# Nanobody replacements against a bacterial HIT domain-containing protein

The starting design was a 113-residue nanobody (VHH) modelled against a bacterial HIT domain-containing protein. Every structure and binding effect described here was computed, and none was measured.

Target sequence: MKSDPKECLYCQNNETLHNLMIEFAELSVSRVFLFKEQTYRGRCLVAYKDHANDLNELSDEDRNAFMEDVTRVTRAMQKAFNPEKINYGAYSDKLSHLHFHLAPKYVDGPDYGGTFQMNPGKVYLTDAEYQELIEAVKKEL

Starting nanobody: EVQLVESGGGVVQPGGSLRLSCVASRITKIPAFMAWYRQTPGNQRDWLATIYLNGVAFYADSVKGRFTVSRDNAKNTVYLQMNSLRPEDTALYYCRDSLRNYWGQGTLVTVSS

Numbering runs sequentially along each chain and follows no antibody scheme.

The nanobody spanned a target helix and several loops. Its Leu99 and Arg100, in CDR3, met the helix around Glu132 and Leu133, while Phe33, in CDR1, lay against target Arg41, Leu125 and Leu133. From CDR2, Tyr52 and Phe58 covered target Val123 and Pro110. The target's Asp108 formed a salt bridge with binder Arg96 and hydrogen bonds with the framework residues Tyr37 and Trp47.

Each step was compared with the reference, meaning the best design up to that point.

## CDR3 at the helix and the Asp108 loop

Step 1. Introduced into this binder, phenylalanine in place of Leu99 was a predicted improvement for binding. The leucine had touched target Arg41, Phe81, Glu132 and Leu133. The ring kept those neighbours and also reached Ala136, probably filling this partly hydrophobic patch more fully. The variant became the reference.

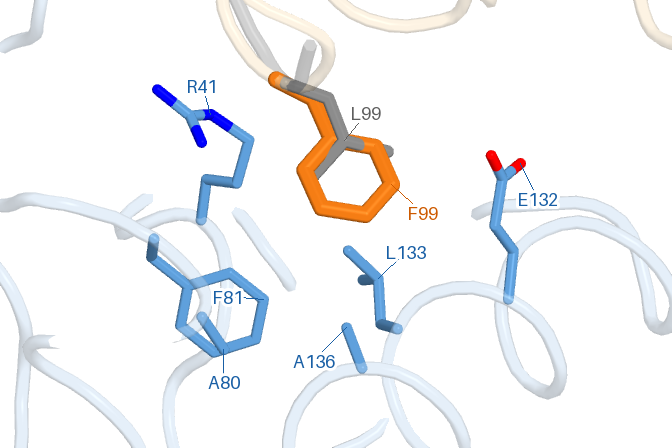
Phenylalanine in place of Leu99 near target Arg41, Phe81, Glu132, Leu133 and Ala136, with the old side chain gray, the new one orange and target residues blue. Only one of the repeated predictions is pictured each time, with dashes for its possible hydrogen bonds; the text follows the consensus of the predictions, so the two can differ.

Step 2. For the binder in complex with the target, glycine in place of Arg96 sharply reduced predicted affinity. No reliable pose emerged, and the reference stood. Glycine has no side chain to pair with target Asp108, so the lost salt bridge was a likely cause, although added flexibility at the base of CDR3 may have contributed.

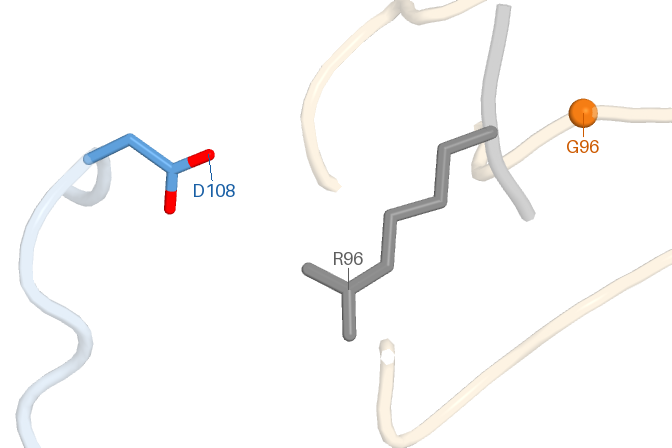
Glycine in place of Arg96, with target Asp108.

## The CDRs across the target's loops

Step 3. With tyrosine in place of Phe33, tryptophan in place of Tyr52 and asparagine in place of Val56, the binder's modelled hold on the target loosened greatly. In the reference, Phe33 had supplied nonpolar contact, Tyr52 had hydrogen-bonded to the backbone of target Thr39, and Val56 had rested against target Lys122 and Val123. The variant could not be placed with confidence, leaving the responsible replacement unidentified, and none was kept.

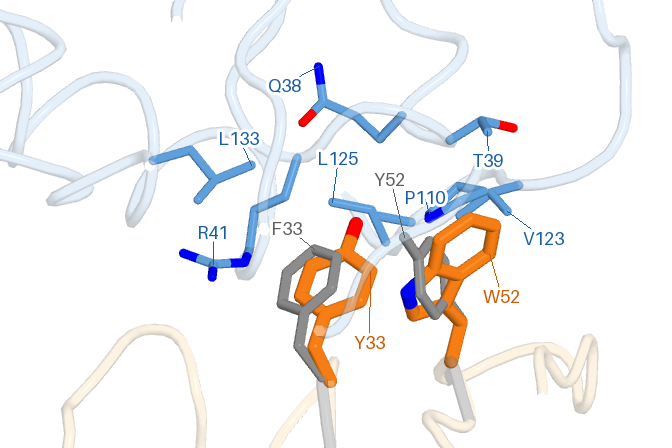
Tryptophan in place of Tyr52 and tyrosine in place of Phe33, overlaid on the earlier pose near target Gln38, Thr39, Arg41 and Val123.

Step 4. Aspartate in place of Thr50, tyrosine in place of Arg96 and glutamate in place of Ser98 seemed, in prediction, to hurt binding badly. All three original residues had engaged target Asp108: Thr50 at its backbone, Ser98 by a hydrogen bond and Arg96 by the salt bridge. Removing a positive charge and adding acids beside an aspartate plausibly caused repulsion, though there was no dependable pose to confirm it. The reference was unchanged.

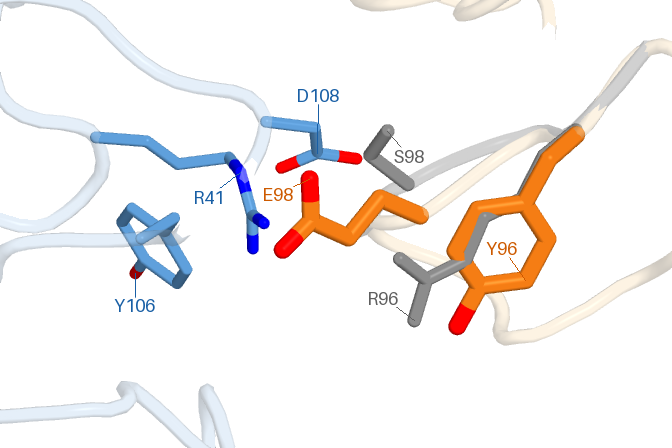
Glutamate in place of Ser98 and tyrosine in place of Arg96, overlaid on the earlier pose near target Arg41, Tyr106 and Asp108.

Step 5. The variant with valine in place of Phe33, asparagine in place of Val56 and tyrosine in place of Phe58 gave a large predicted affinity loss. Its pose was uncertain, and it was dropped. Valine would probably fall short of the surface that Phe33 had covered, while the other replacements added polarity beside target Val123 and Pro110. Asn56 was shared with step 3, which made it suspect without isolating it.

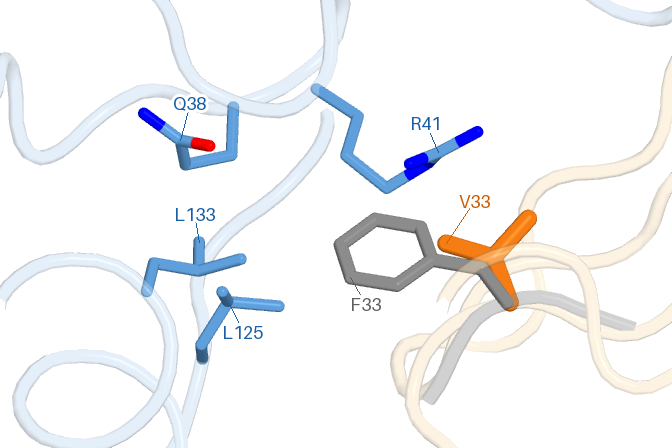
Valine in place of Phe33, overlaid on the earlier pose near target Gln38, Arg41, Leu125 and Leu133.

Step 6. Introduced together, phenylalanine in place of Leu53, lysine in place of Asn54 and proline in place of Phe58 were a major predicted setback. Leu53 had only grazed target Thr126 and Glu129, but Asn54 had hydrogen-bonded to the backbone of target Lys122, and Phe58 had covered Pro110. Lysine may have been repelled by Lys122, and proline may have distorted the binder's strand. No credible pose was available to separate these ideas, and the reference stayed.

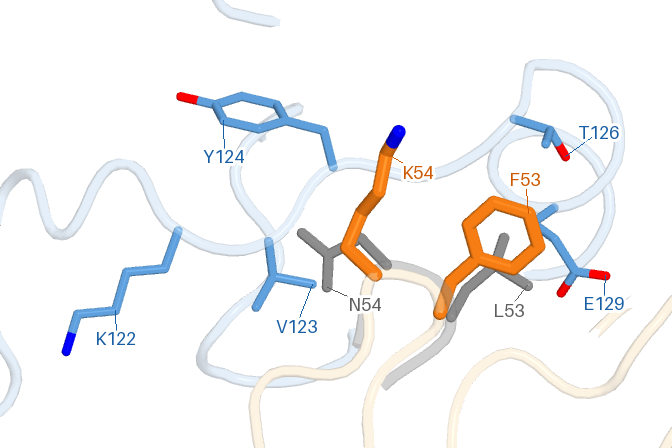
Lysine in place of Asn54 and phenylalanine in place of Leu53, overlaid on the earlier pose near target Lys122, Val123, Thr126 and Glu129.

## CDR1 and CDR2 between Gln38 and Glu129

Step 7. Tyrosine in place of Phe33, arginine in place of Leu53 and serine in place of Ala57 together enhanced predicted affinity. Tyr33 hydrogen-bonded to the backbone of target Gln38 and lay against Arg41 and Val123, giving up Leu125 and Leu133. Arg53 turned a marginal contact into a salt bridge with target Glu129, while position 57 made no steady contact before or after. The new polar interactions apparently outweighed some lost packing, including that of binder Ala32 against Glu129. All three replacements entered the reference.

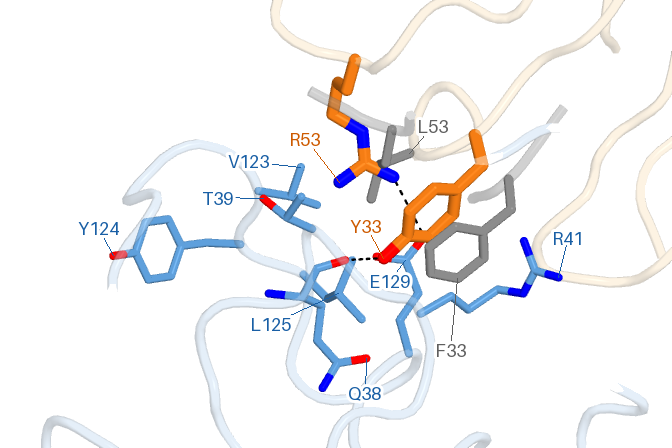
Tyrosine in place of Phe33 and arginine in place of Leu53, near target Gln38, Arg41, Val123 and Glu129.

Step 8. With leucine back in place of Arg53, the modelled hold loosened. The salt bridge disappeared, and leucine only brushed target Glu129. Binder Tyr33 also lost its hydrogen bond to the Gln38 backbone. This reversal isolated a contribution from arginine, which probably both paired with the acid and steadied nearby contacts. Arg53 was retained.

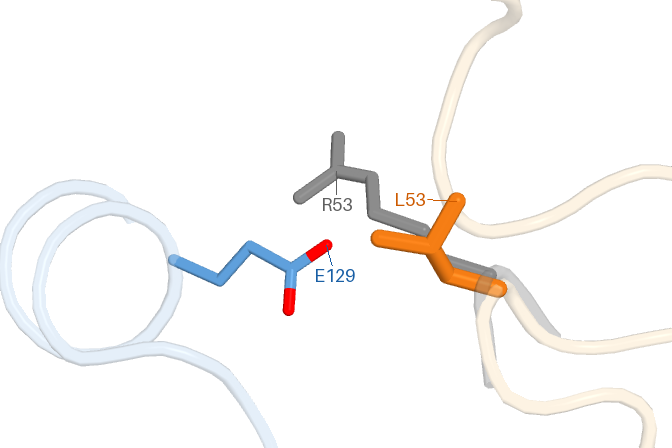
Leucine in place of Arg53 beside target Glu129, with the old binder overlaid on the new pose.

Step 9. Serine in place of Tyr52 appeared to hurt predicted binding severely, leaving no trustworthy pose. The tyrosine had hydrogen-bonded to the backbone of target Thr39 while its ring lay against Pro110 and Val123. Serine also carries a hydroxyl, but was probably too short to do either job. The reference kept Tyr52.

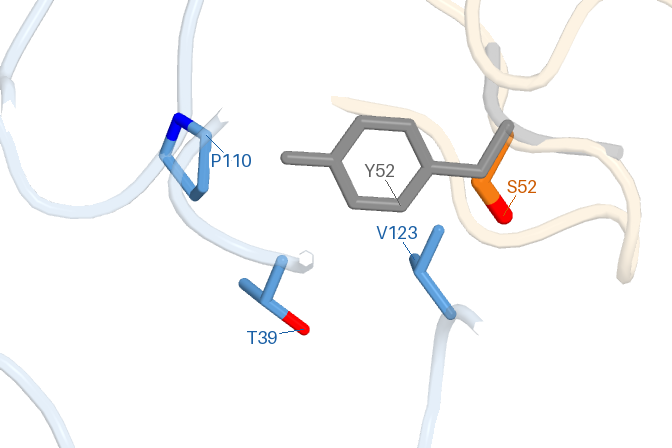
Serine in place of Tyr52, overlaid on the earlier pose near target Thr39, Pro110 and Val123.

Step 10. Phenylalanine in place of Tyr33, threonine in place of Ser57 and leucine in place of Phe58 produced a predicted affinity loss. Phe33 regained target Leu125 but could not bond to the Gln38 backbone. Leu58 touched target Gly109 and Pro110 as the ring had, and position 57 still had no stable partner. The missing hydroxyl or the smaller side chain at 58 might have accounted for the loss. The set was discarded.

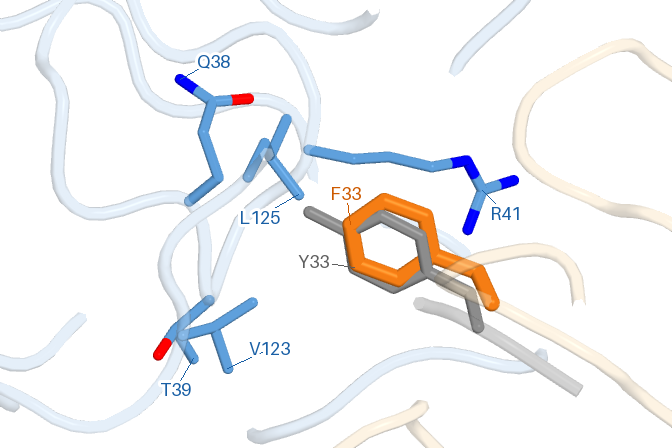
Phenylalanine in place of Tyr33, near target Gln38, Arg41, Val123 and Leu125.

## CDR3 together with the neighbouring loops

Step 11. In this binder, serine in place of Arg53, glutamine in place of Phe58 and tryptophan in place of Ser98 were a large predicted setback. The modelling found no convincing pose, and the reference stood. Serine would forfeit the salt bridge to target Glu129, and glutamine would put a polar group against Pro110. Tryptophan might crowd the spot where Ser98 had hydrogen-bonded to target Asp108 and, through its own backbone, to Arg41. The individual costs were unresolved.

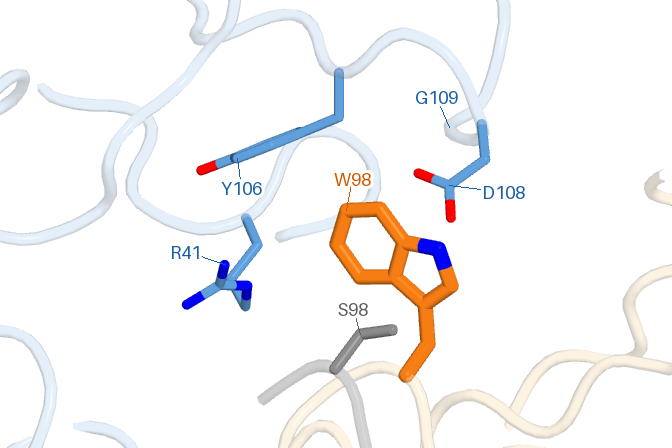
Tryptophan in place of Ser98, near target Arg41, Tyr106, Asp108 and Gly109.

Step 12. The variant with histidine in place of Arg53, tyrosine in place of Asn54 and lysine in place of Arg96 had greatly reduced predicted affinity. His53 lost the pairing with target Glu129 and only skimmed Val123 and Tyr124. Tyr54 exchanged the hydrogen bond to the Lys122 backbone for contact with Val123. Lys96 preserved the salt bridge to Asp108, which pointed toward the CDR2 replacements as the cause without clearing lysine. None was carried forward.

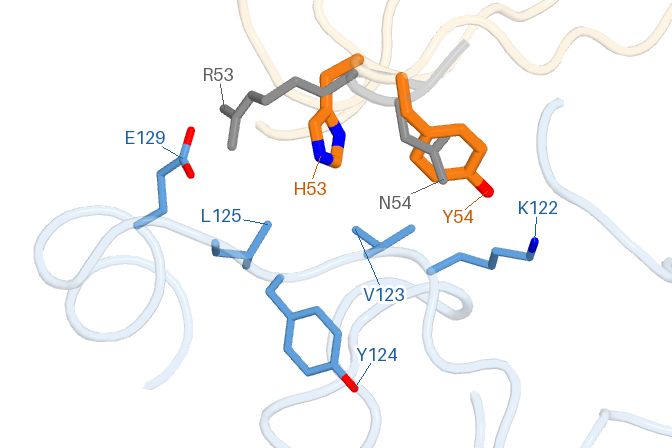
Histidine in place of Arg53 and tyrosine in place of Asn54, near target Lys122, Val123, Tyr124 and Glu129.

Step 13. With phenylalanine in place of Tyr33, leucine in place of Phe58 and leucine in place of Phe99, the modelled hold was about unchanged. Both leucines kept their predecessors' target neighbours, which at position 99 were now Glu129, Glu132 and Leu133. The hydrogen bonds from binder position 33 to Gln38 and from Ser98 to Asp108 were lost. The contacts did not explain the tie, given steps 1 and 10, so the advantages of Tyr33, Phe58 and Phe99 may depend on context. The reference was retained.

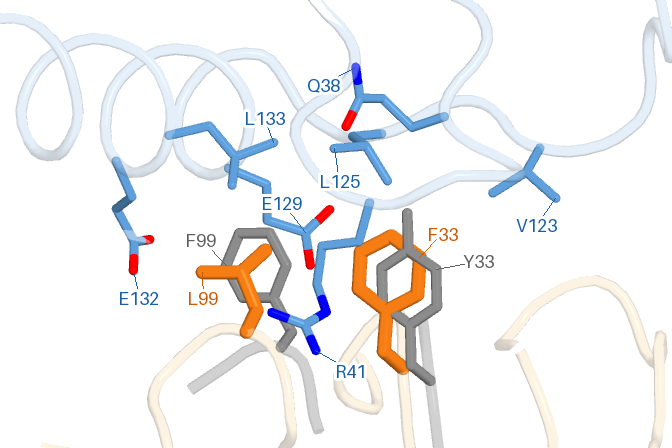
Leucine in place of Phe99 and phenylalanine in place of Tyr33, near target Gln38, Arg41, Glu129, Glu132 and Leu133.

Step 14. Proline in place of Ile30, tryptophan in place of Tyr52 and histidine in place of Arg100 seemed to help predicted binding. Trp52 gave up the hydrogen bond to the Thr39 backbone but spread across target Thr39, Pro110, Lys122 and Val123. His100 made a hydrogen bond to target Glu132 where there had been a salt bridge, and binder Ala35 gained contact with Asp108. Position 30 had no steady target contact in either form. Broader aromatic coverage was a plausible explanation, but no replacement was isolated. All three joined the reference.

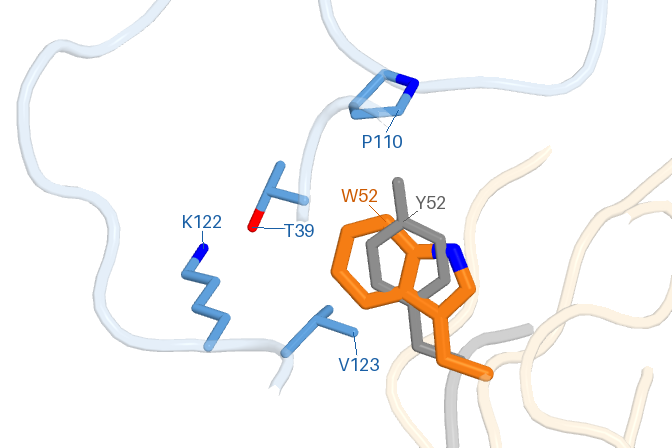
Tryptophan in place of Tyr52, near target Thr39, Pro110, Lys122 and Val123.

Step 15. Proline in place of Arg96 brought a large predicted affinity loss, with no well-defined pose. The arginine had sat close to the like-charged target Arg41, but any relief from removing it apparently counted for less than losing the Asp108 salt bridge. Proline may also have strained the backbone. Arg96 stayed.

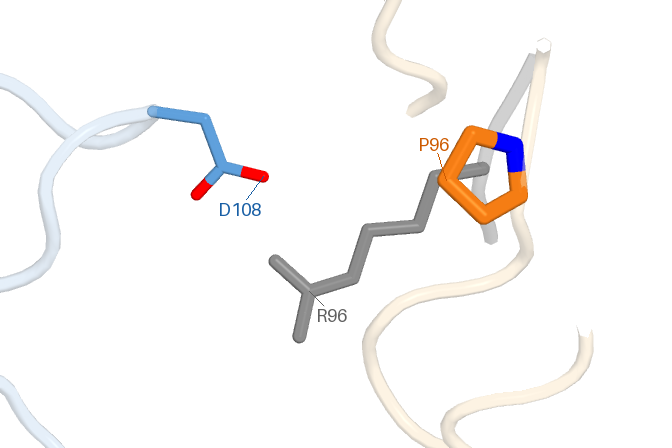
Proline in place of Arg96, overlaid on the earlier pose beside target Asp108.

## The resulting interface

The best design came from step 14. It had a confidently modelled interface and was predicted to bind far better than the start, from which it differed by Pro30, Tyr33, Trp52, Arg53, Ser57, Phe99 and His100.

Final nanobody: EVQLVESGGGVVQPGGSLRLSCVASRITKPPAYMAWYRQTPGNQRDWLATIWRNGVSFYADSVKGRFTVSRDNAKNTVYLQMNSLRPEDTALYYCRDSFHNYWGQGTLVTVSS

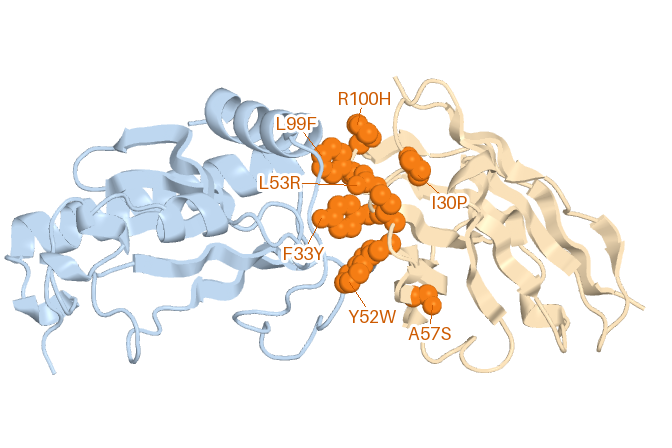
The whole final complex, with the target pale blue, the binder pale orange and the side chains that differ from the start as orange spheres.

The predictions favored a positive charge at binder position 96, facing target Asp108, with Tyr37, Thr50 and Ser98 supplying hydrogen bonds around it. They also favored arginine at 53 to pair with target Glu129, and a large aromatic at 52 over target Pro110 and Val123. Single replacements supported each of positions 52, 53 and 96.

Position 99 suited a hydrophobic side chain against the target helix, with phenylalanine preferred when tested alone. Less certain preferences were tyrosine at 33 for the target's Gln38 backbone, asparagine at 54 for its Lys122 backbone, nonpolar residues at 56 and 58, and a polar partner for its Glu132 at 100.

The clearest choices to avoid were glycine or proline at 96, serine at 52 and leucine at 53. Acids or bulky groups crowding target Asp108, and asparagine at binder position 56, also accompanied large predicted losses, but were tried only in combinations.